Student: What is the target, and where does the nanobody sit?

Tutor: It is a winged helix-turn-helix transcriptional regulator from Actinomycetes. The nanobody starts against a largely helical surface, partly hydrophobic and partly polar. All structures and binding outcomes here are computed, not measured.

Student: Here is the target: MHSDQQICRTSQDAIEFIGRRWVGVVLIAGYLGASRFSEYRRFSAGISDRVLAQRLRELEQHGLIERTVVPTMPVQISYAPTPRGRSLVQALQPLVDWWHELPTPLTDAPTTPRESADTAGTGPRRS

And the starting nanobody, numbered sequentially along its chain: QVQLVESGGGLVQAGDSLRLSCAASGRTSSNYPMGWFRQALGKEREFVAVITGRDGKTYYTDSVKGRFTISRDNAKNTVYLQMNSLKPEDTAVYYCARPEFELPSGIFTPLQFKYWGQGTQVTVSS

Co-folded model of the target and the binder:
């Protein structure tokens, strides 16, 4: 039943996918009711239009968001999570709860050197 | 698995002050953002105020800025809404709420909130 290598690779792929910048935020924005591009932008404050467009395309390609042309006057483009996309967001809730329950550090100064070594994530600008 | 209980509502006159409390229990902590919403008769539930988790930033709807203050007591897992200079248009049922997810938007709608209290009535007479 159970390739140890397959299970490990599957877990790594999931972690690396959801951990890509803006992927989780954009998907959660759709889950919370964003539909038009501008709504996603507002829920994802700080994202550039170029990155948001890229993230929406990537999520569509993974079958997590569906892009729909709404035949109104004028024509509107809508992005909504698929059932699989909604299921992924729901699977994140225990992780988010776990994160929120982490204790506040006991001292004003860090005693562990590495949590402030978020340099890779801090060096690049967000645009 | 999160329980929110509002208290402190009542009948007051225009210009009066009132302090609402929201006691949180269950799976919760000071790291979760907490908010106040209100619903006037015949209207939809609307955002009033939010205090964010660890950094404690506060956000208010325009009609209450300068009059209402949200704060929290982390030791008691309690969030407060101090309402000063009350007006008849502040009459509503006030709800305490906690979001399912926090996004970097500054936009707060009822759809973002999973856990809700039962509400407490605030009535402001002229």

The first step makes E100N and L111Q in the binder's CDR3. What happens?

Tutor: Predicted affinity is higher, so this becomes the working design. Binder position 100 gives up its hydrogen bond to target Y31, keeps a backbone bond to target Q93, and adds another bond to Q93. A short amide may suit that polar neighbor. Binder Q111 only grazes the target, but the pose shifts and neither edit can be credited alone.

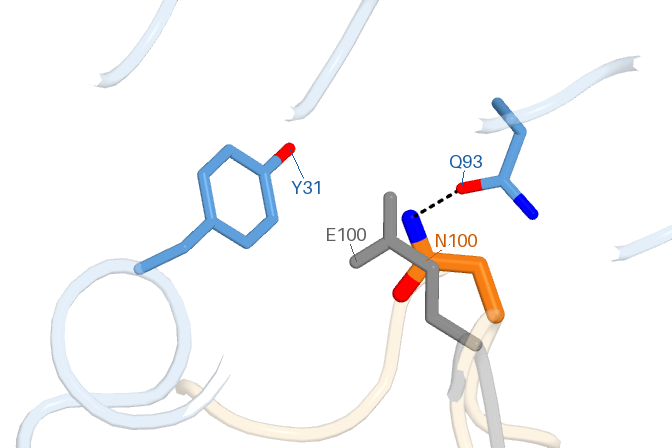
E100N beside target Y31 and Q93, with the old side chain gray, the new one orange and target residues blue. In every panel, a dashed line is a polar contact in that particular model; the text follows the consensus of the predictions, so the two can differ.

Student: Next come N100P, F101W and Q111S, all in CDR3.

Tutor: The predicted loss is large, with no reliable placement on the target. In the working design, binder F101 lies against target I28, Y31, L32, V89, Q93 and V96. Tryptophan may overfill that mostly hydrophobic patch, while proline lacks asparagine's hydrogen-bonding side chain and stiffens the loop.

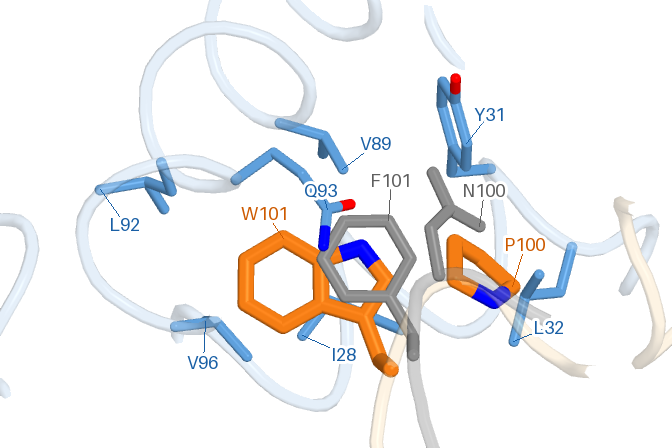
F101W and N100P near target I28, Y31, Q93 and V96.

Student: What about Y32L in CDR1, with N100I and F101L?

Tutor: That is a far poorer predicted binder, and its pose is uncertain. The edits remove the hydroxyl through which binder Y32 can bond to target D97, the amide facing target Q93, and the ring on the hydrophobic patch. Aliphatic side chains probably replace these badly.

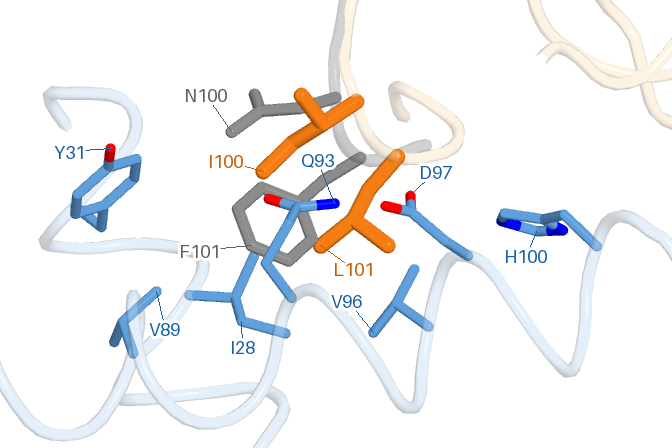
F101L and N100I, laid onto the earlier pose, near target Y31, Q93 and V96.

Student: And N31I, F101W and S105R?

Tutor: They are predicted to diminish binding sharply, leaving no trustworthy pose. Isoleucine cannot reproduce the hydrogen bonding of binder N31's amide, which lies by the backbone of target H100. Arginine puts a positive charge near target R42, and tryptophan may again be too bulky.

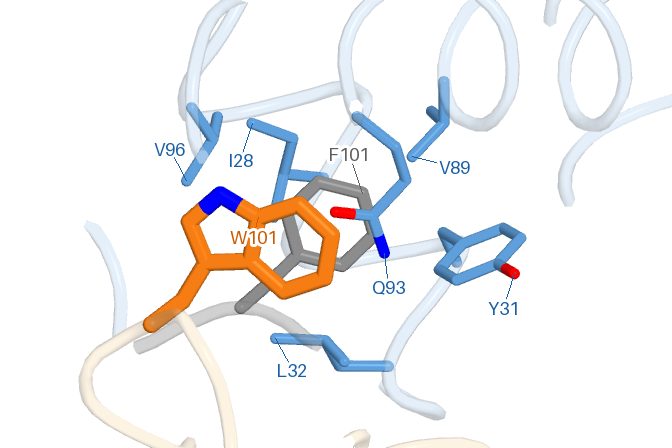
F101W among target I28, Y31, L32, V89, Q93 and V96.

Student: How do P99V and P104E fare in CDR3?

Tutor: The variant is predicted to bind better, and both edits are carried forward. Binder position 99 has no stable contact either way, and E104 merely brushes target F43, where proline rested. However, the pose shifts and binder L103 gains contacts with target I28, A29 and F43. Removing two prolines perhaps lets the loop seat that leucine better.

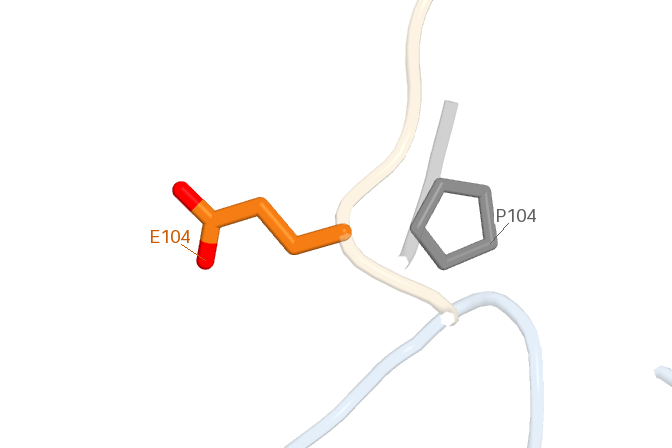
P104E, with the old binder laid onto the new pose and no target residue close enough to draw.

Student: Now S29R and Y32F, both in CDR1.

Tutor: Predicted affinity is much lower. Binder R29 reaches target E101 but loses serine's hydrogen bond to the backbone of target H100. Binder F32 still touches H100, yet without a hydroxyl it cannot bond to target D97. Those polar links seem worth more than the new contact.

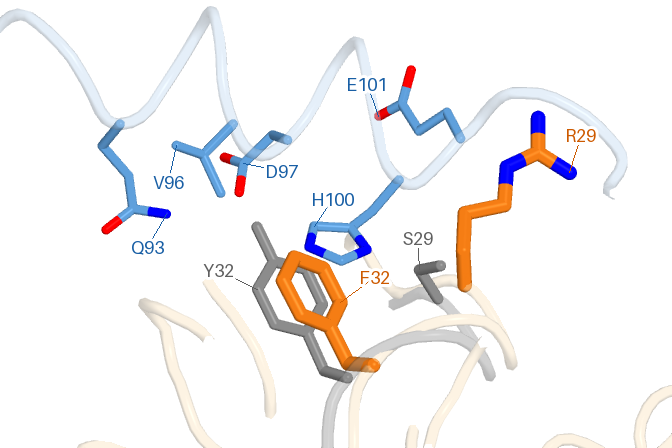
Y32F and S29R near target D97, H100 and E101.

Student: What do N31D and Y32R do?

Tutor: They give a large predicted loss, with no convincing pose. Binder N31 hydrogen-bonds to the backbone of target H100 and L102, and aspartate's side chain cannot donate such bonds. Arginine might pair with target D97, but it sacrifices the ring resting against target V96 and H100.

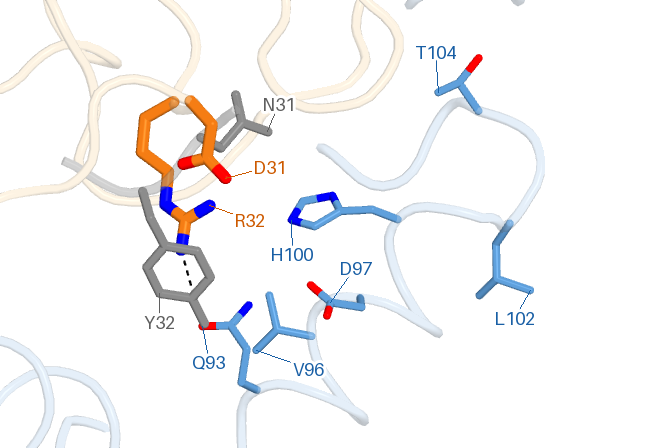
N31D and Y32R near target D97, H100 and L102.

Student: Back in CDR3, what of I107M and Q111Y?

Tutor: This pair is predicted to bind worse. Binder M107 adds target F43 to the existing contact with R42, but Y111 only skims target L32, whereas glutamine sat against L32 and G33. The ring may fit that edge poorly, though the pose also moves.

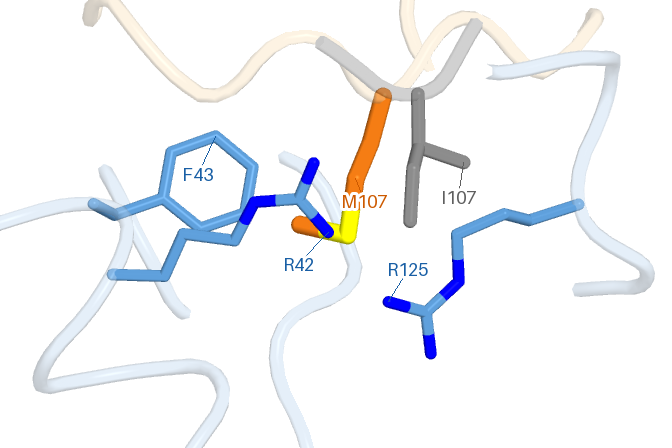
I107M near target R42, F43 and R125, with the old binder laid onto the new pose.

Student: Then N100L and S105V?

Tutor: Predicted affinity falls steeply, and the complex cannot be modelled reliably. Leucine is about asparagine's size, but its side chain cannot hydrogen-bond to target Q93. Valine, which branches close to the backbone, may also crowd the spot where binder S105 meets target F43.

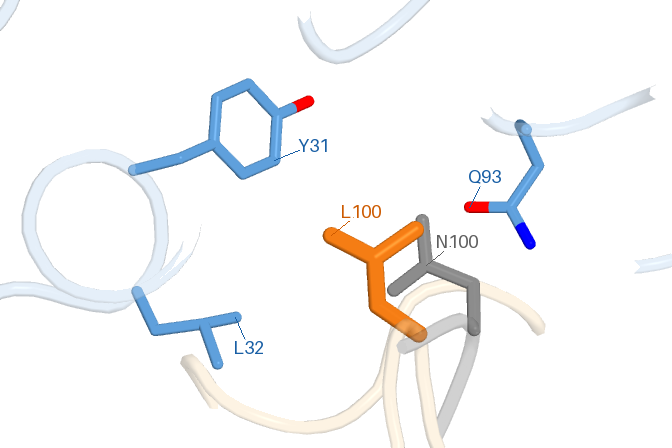
N100L beside target Y31, L32 and Q93.

Student: How about R27F in CDR1 with F101Y?

Tutor: The result is a much poorer predicted binder with no dependable pose. R27F removes a salt bridge to target E101. F101Y adds just a hydroxyl, but burying one among hydrophobic residues can be costly. Either could be responsible.

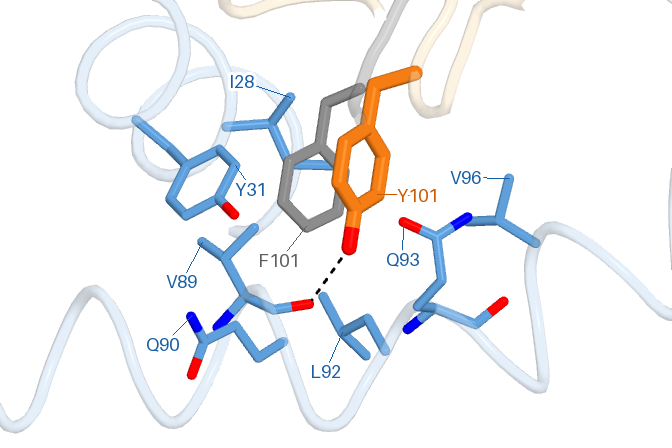
F101Y among target I28, Y31, V89, L92 and V96.

Student: This step spans all three loops: Y32Q, G56W and N100T.

Tutor: It is predicted to diminish binding. Binder Q32 hardly reaches target D97 and H100, both of which tyrosine engaged. Binder T100 keeps only the backbone bond to target Q93, and W56 in CDR2 finds no lasting partner. As the pose shifts, binder R98 gains a salt bridge to target D97, but binder R27 loses its bridge to target E101.

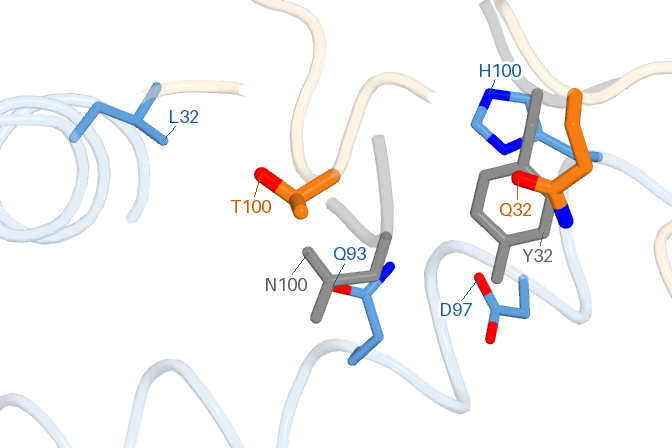
Y32Q and N100T near target Q93, D97 and H100, with the old binder laid onto the new pose.

Student: What happens with S29L and L103F?

Tutor: Binding is predicted to be far worse, and the pose is unresolved. Binder L103 nestles among target V25, I28, A29, L32 and F43, where a rigid ring may not fit. S29L also removes the hydroxyl that can bond to the backbone of target H100.

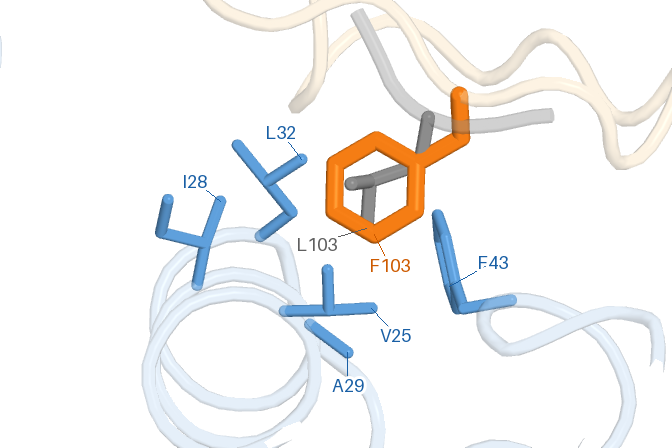
L103F among target V25, I28, A29, L32 and F43.

Student: And N31D together with Y32Q?

Tutor: Predicted affinity is far lower, with no credible placement. As with N31D and Y32R, the binder loses both a side-chain donor to the target backbone and the ring against target H100. Changing the replacement at binder position 32 brings no rescue.

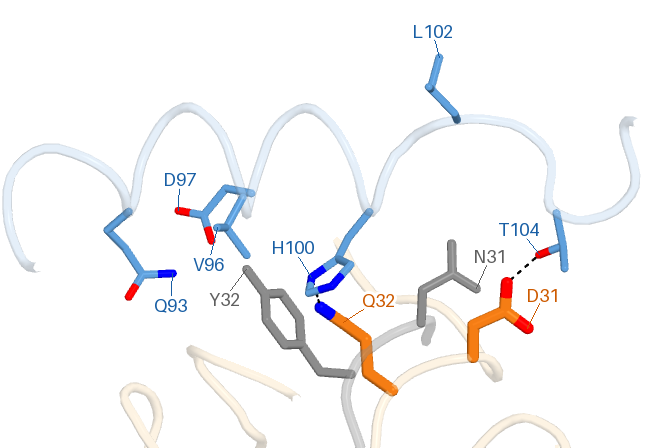
Y32Q and N31D near target D97, H100 and L102.

Student: What about G56W and N100T with F113A in CDR3?

Tutor: These are predicted to boost binding, and all three join the working design. Binder W56 now lies along target P110, T111, T112 and P113, with a backbone hydrogen bond to R114. Prolines offer good surfaces for an aromatic ring. Binder T100 hydrogen-bonds to target Q93, and in the shifted pose binder Y32 trades its bond to target D97 for one to E101.

G56W and N100T gave a predicted loss alongside Y32Q, so keeping the tyrosine, adding F113A, or both, probably matters. Binder position 113 has no stable target contact before or after, so contacts don't explain its role.

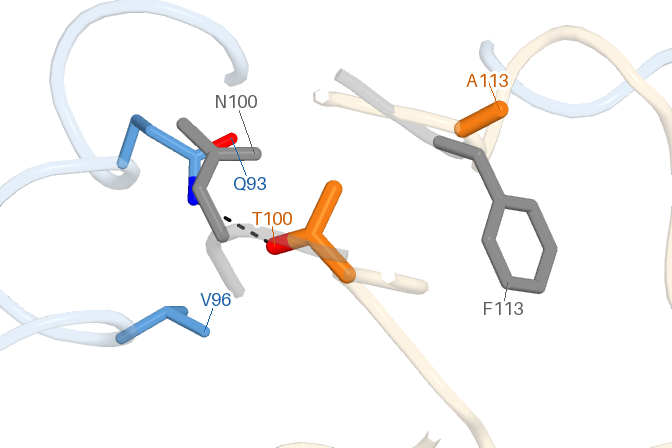
N100T and F113A with target Q93 and V96, the old binder laid onto the new pose.

Student: Next are Y32N, D55W and G106T, one in each loop.

Tutor: They bring a large predicted loss. Binder W55 reaches target A109 and T106 grazes target R42, but N32 loses tyrosine's hold on target E101 and scarcely meets H100. The pose moves, breaking hydrogen bonds from binder R54, W56 and T100 to target T104, R114 and Q93, respectively. The small additions apparently cannot compensate.

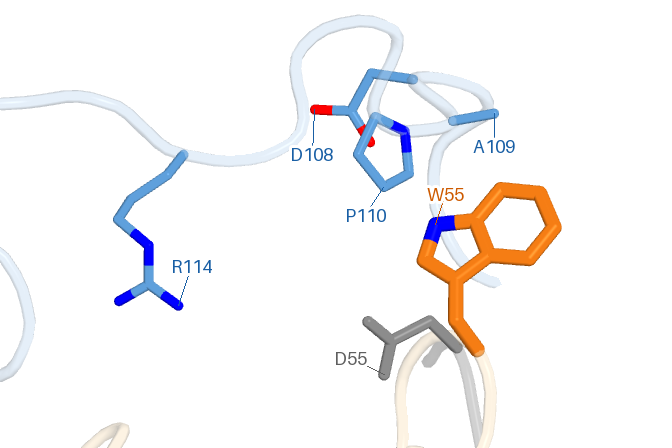
D55W near target D108, A109, P110 and R114.

Student: What do R54W, W56I and F101L do?

Tutor: They are predicted to bind far worse, without a settled pose. Binder R54 hydrogen-bonds to target T104 and the backbone of W99 and L102, a network tryptophan is unlikely to match. The other edits shrink the side chains covering the target's proline-containing stretch and its hydrophobic patch.

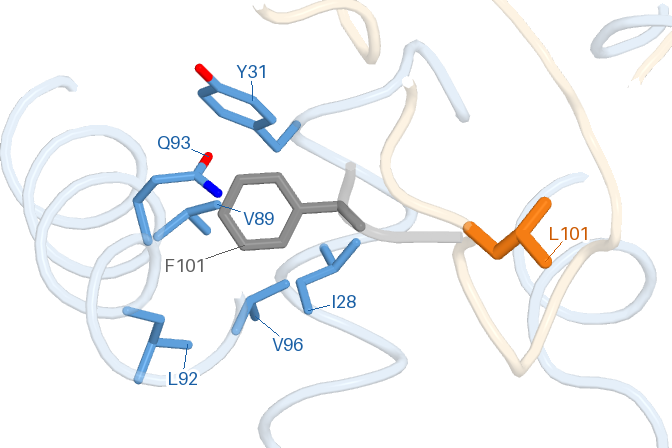
F101L, laid onto the earlier pose, among target I28, Y31, V89, L92 and V96.

Student: Which design comes out best?

Tutor: The one carrying G56W, P99V, E100T, P104E, L111Q and F113A. It is a far better predicted binder than the start, with a confidently modelled interface: QVQLVESGGGLVQAGDSLRLSCAASGRTSSNYPMGWFRQALGKEREFVAVITGRDWKTYYTDSVKGRFTISRDNAKNTVYLQMNSLKPEDTAVYYCARVTFELESGIFTPQQAKYWGQGTQVTVSS

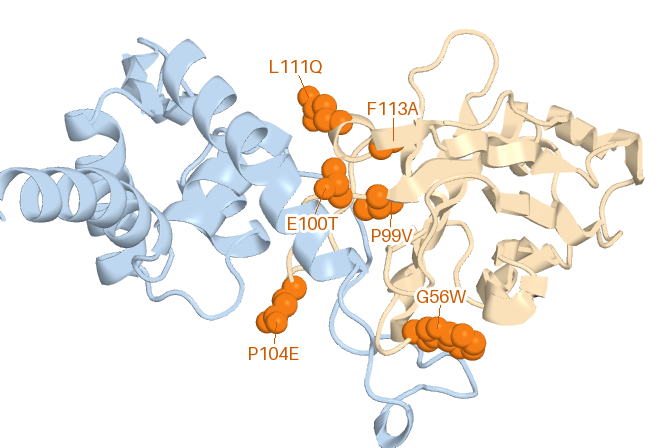
The whole final complex, target pale blue and binder pale orange, with side chains that differ from the start as orange spheres.

Student: So what does this target want from a binder?

Tutor: The predictions favor a hydrophobic center with polar anchors, though edits always came in groups, so single-position preferences are inferences. In CDR3, keep phenylalanine at 101 against target I28, Y31, V89 and V96, and leucine at 103 against target V25, I28 and F43. Binder position 100 suits a small polar side chain, asparagine or threonine, facing target Q93.

In CDR1, the predictions favor R27 pairing with target E101, S29 and N31 bonding to the target backbone around H100, and tyrosine at 32 supplying both ring and hydroxyl. In CDR2, they favor R54 for hydrogen bonds and W56 along target P110 to P113.

Avoid resizing the hydrophobic anchors, putting nonpolar residues at binder position 100, or trading away CDR1's hydrogen bonds. Every variant that replaced binder Y32 or F101 is predicted to bind worse.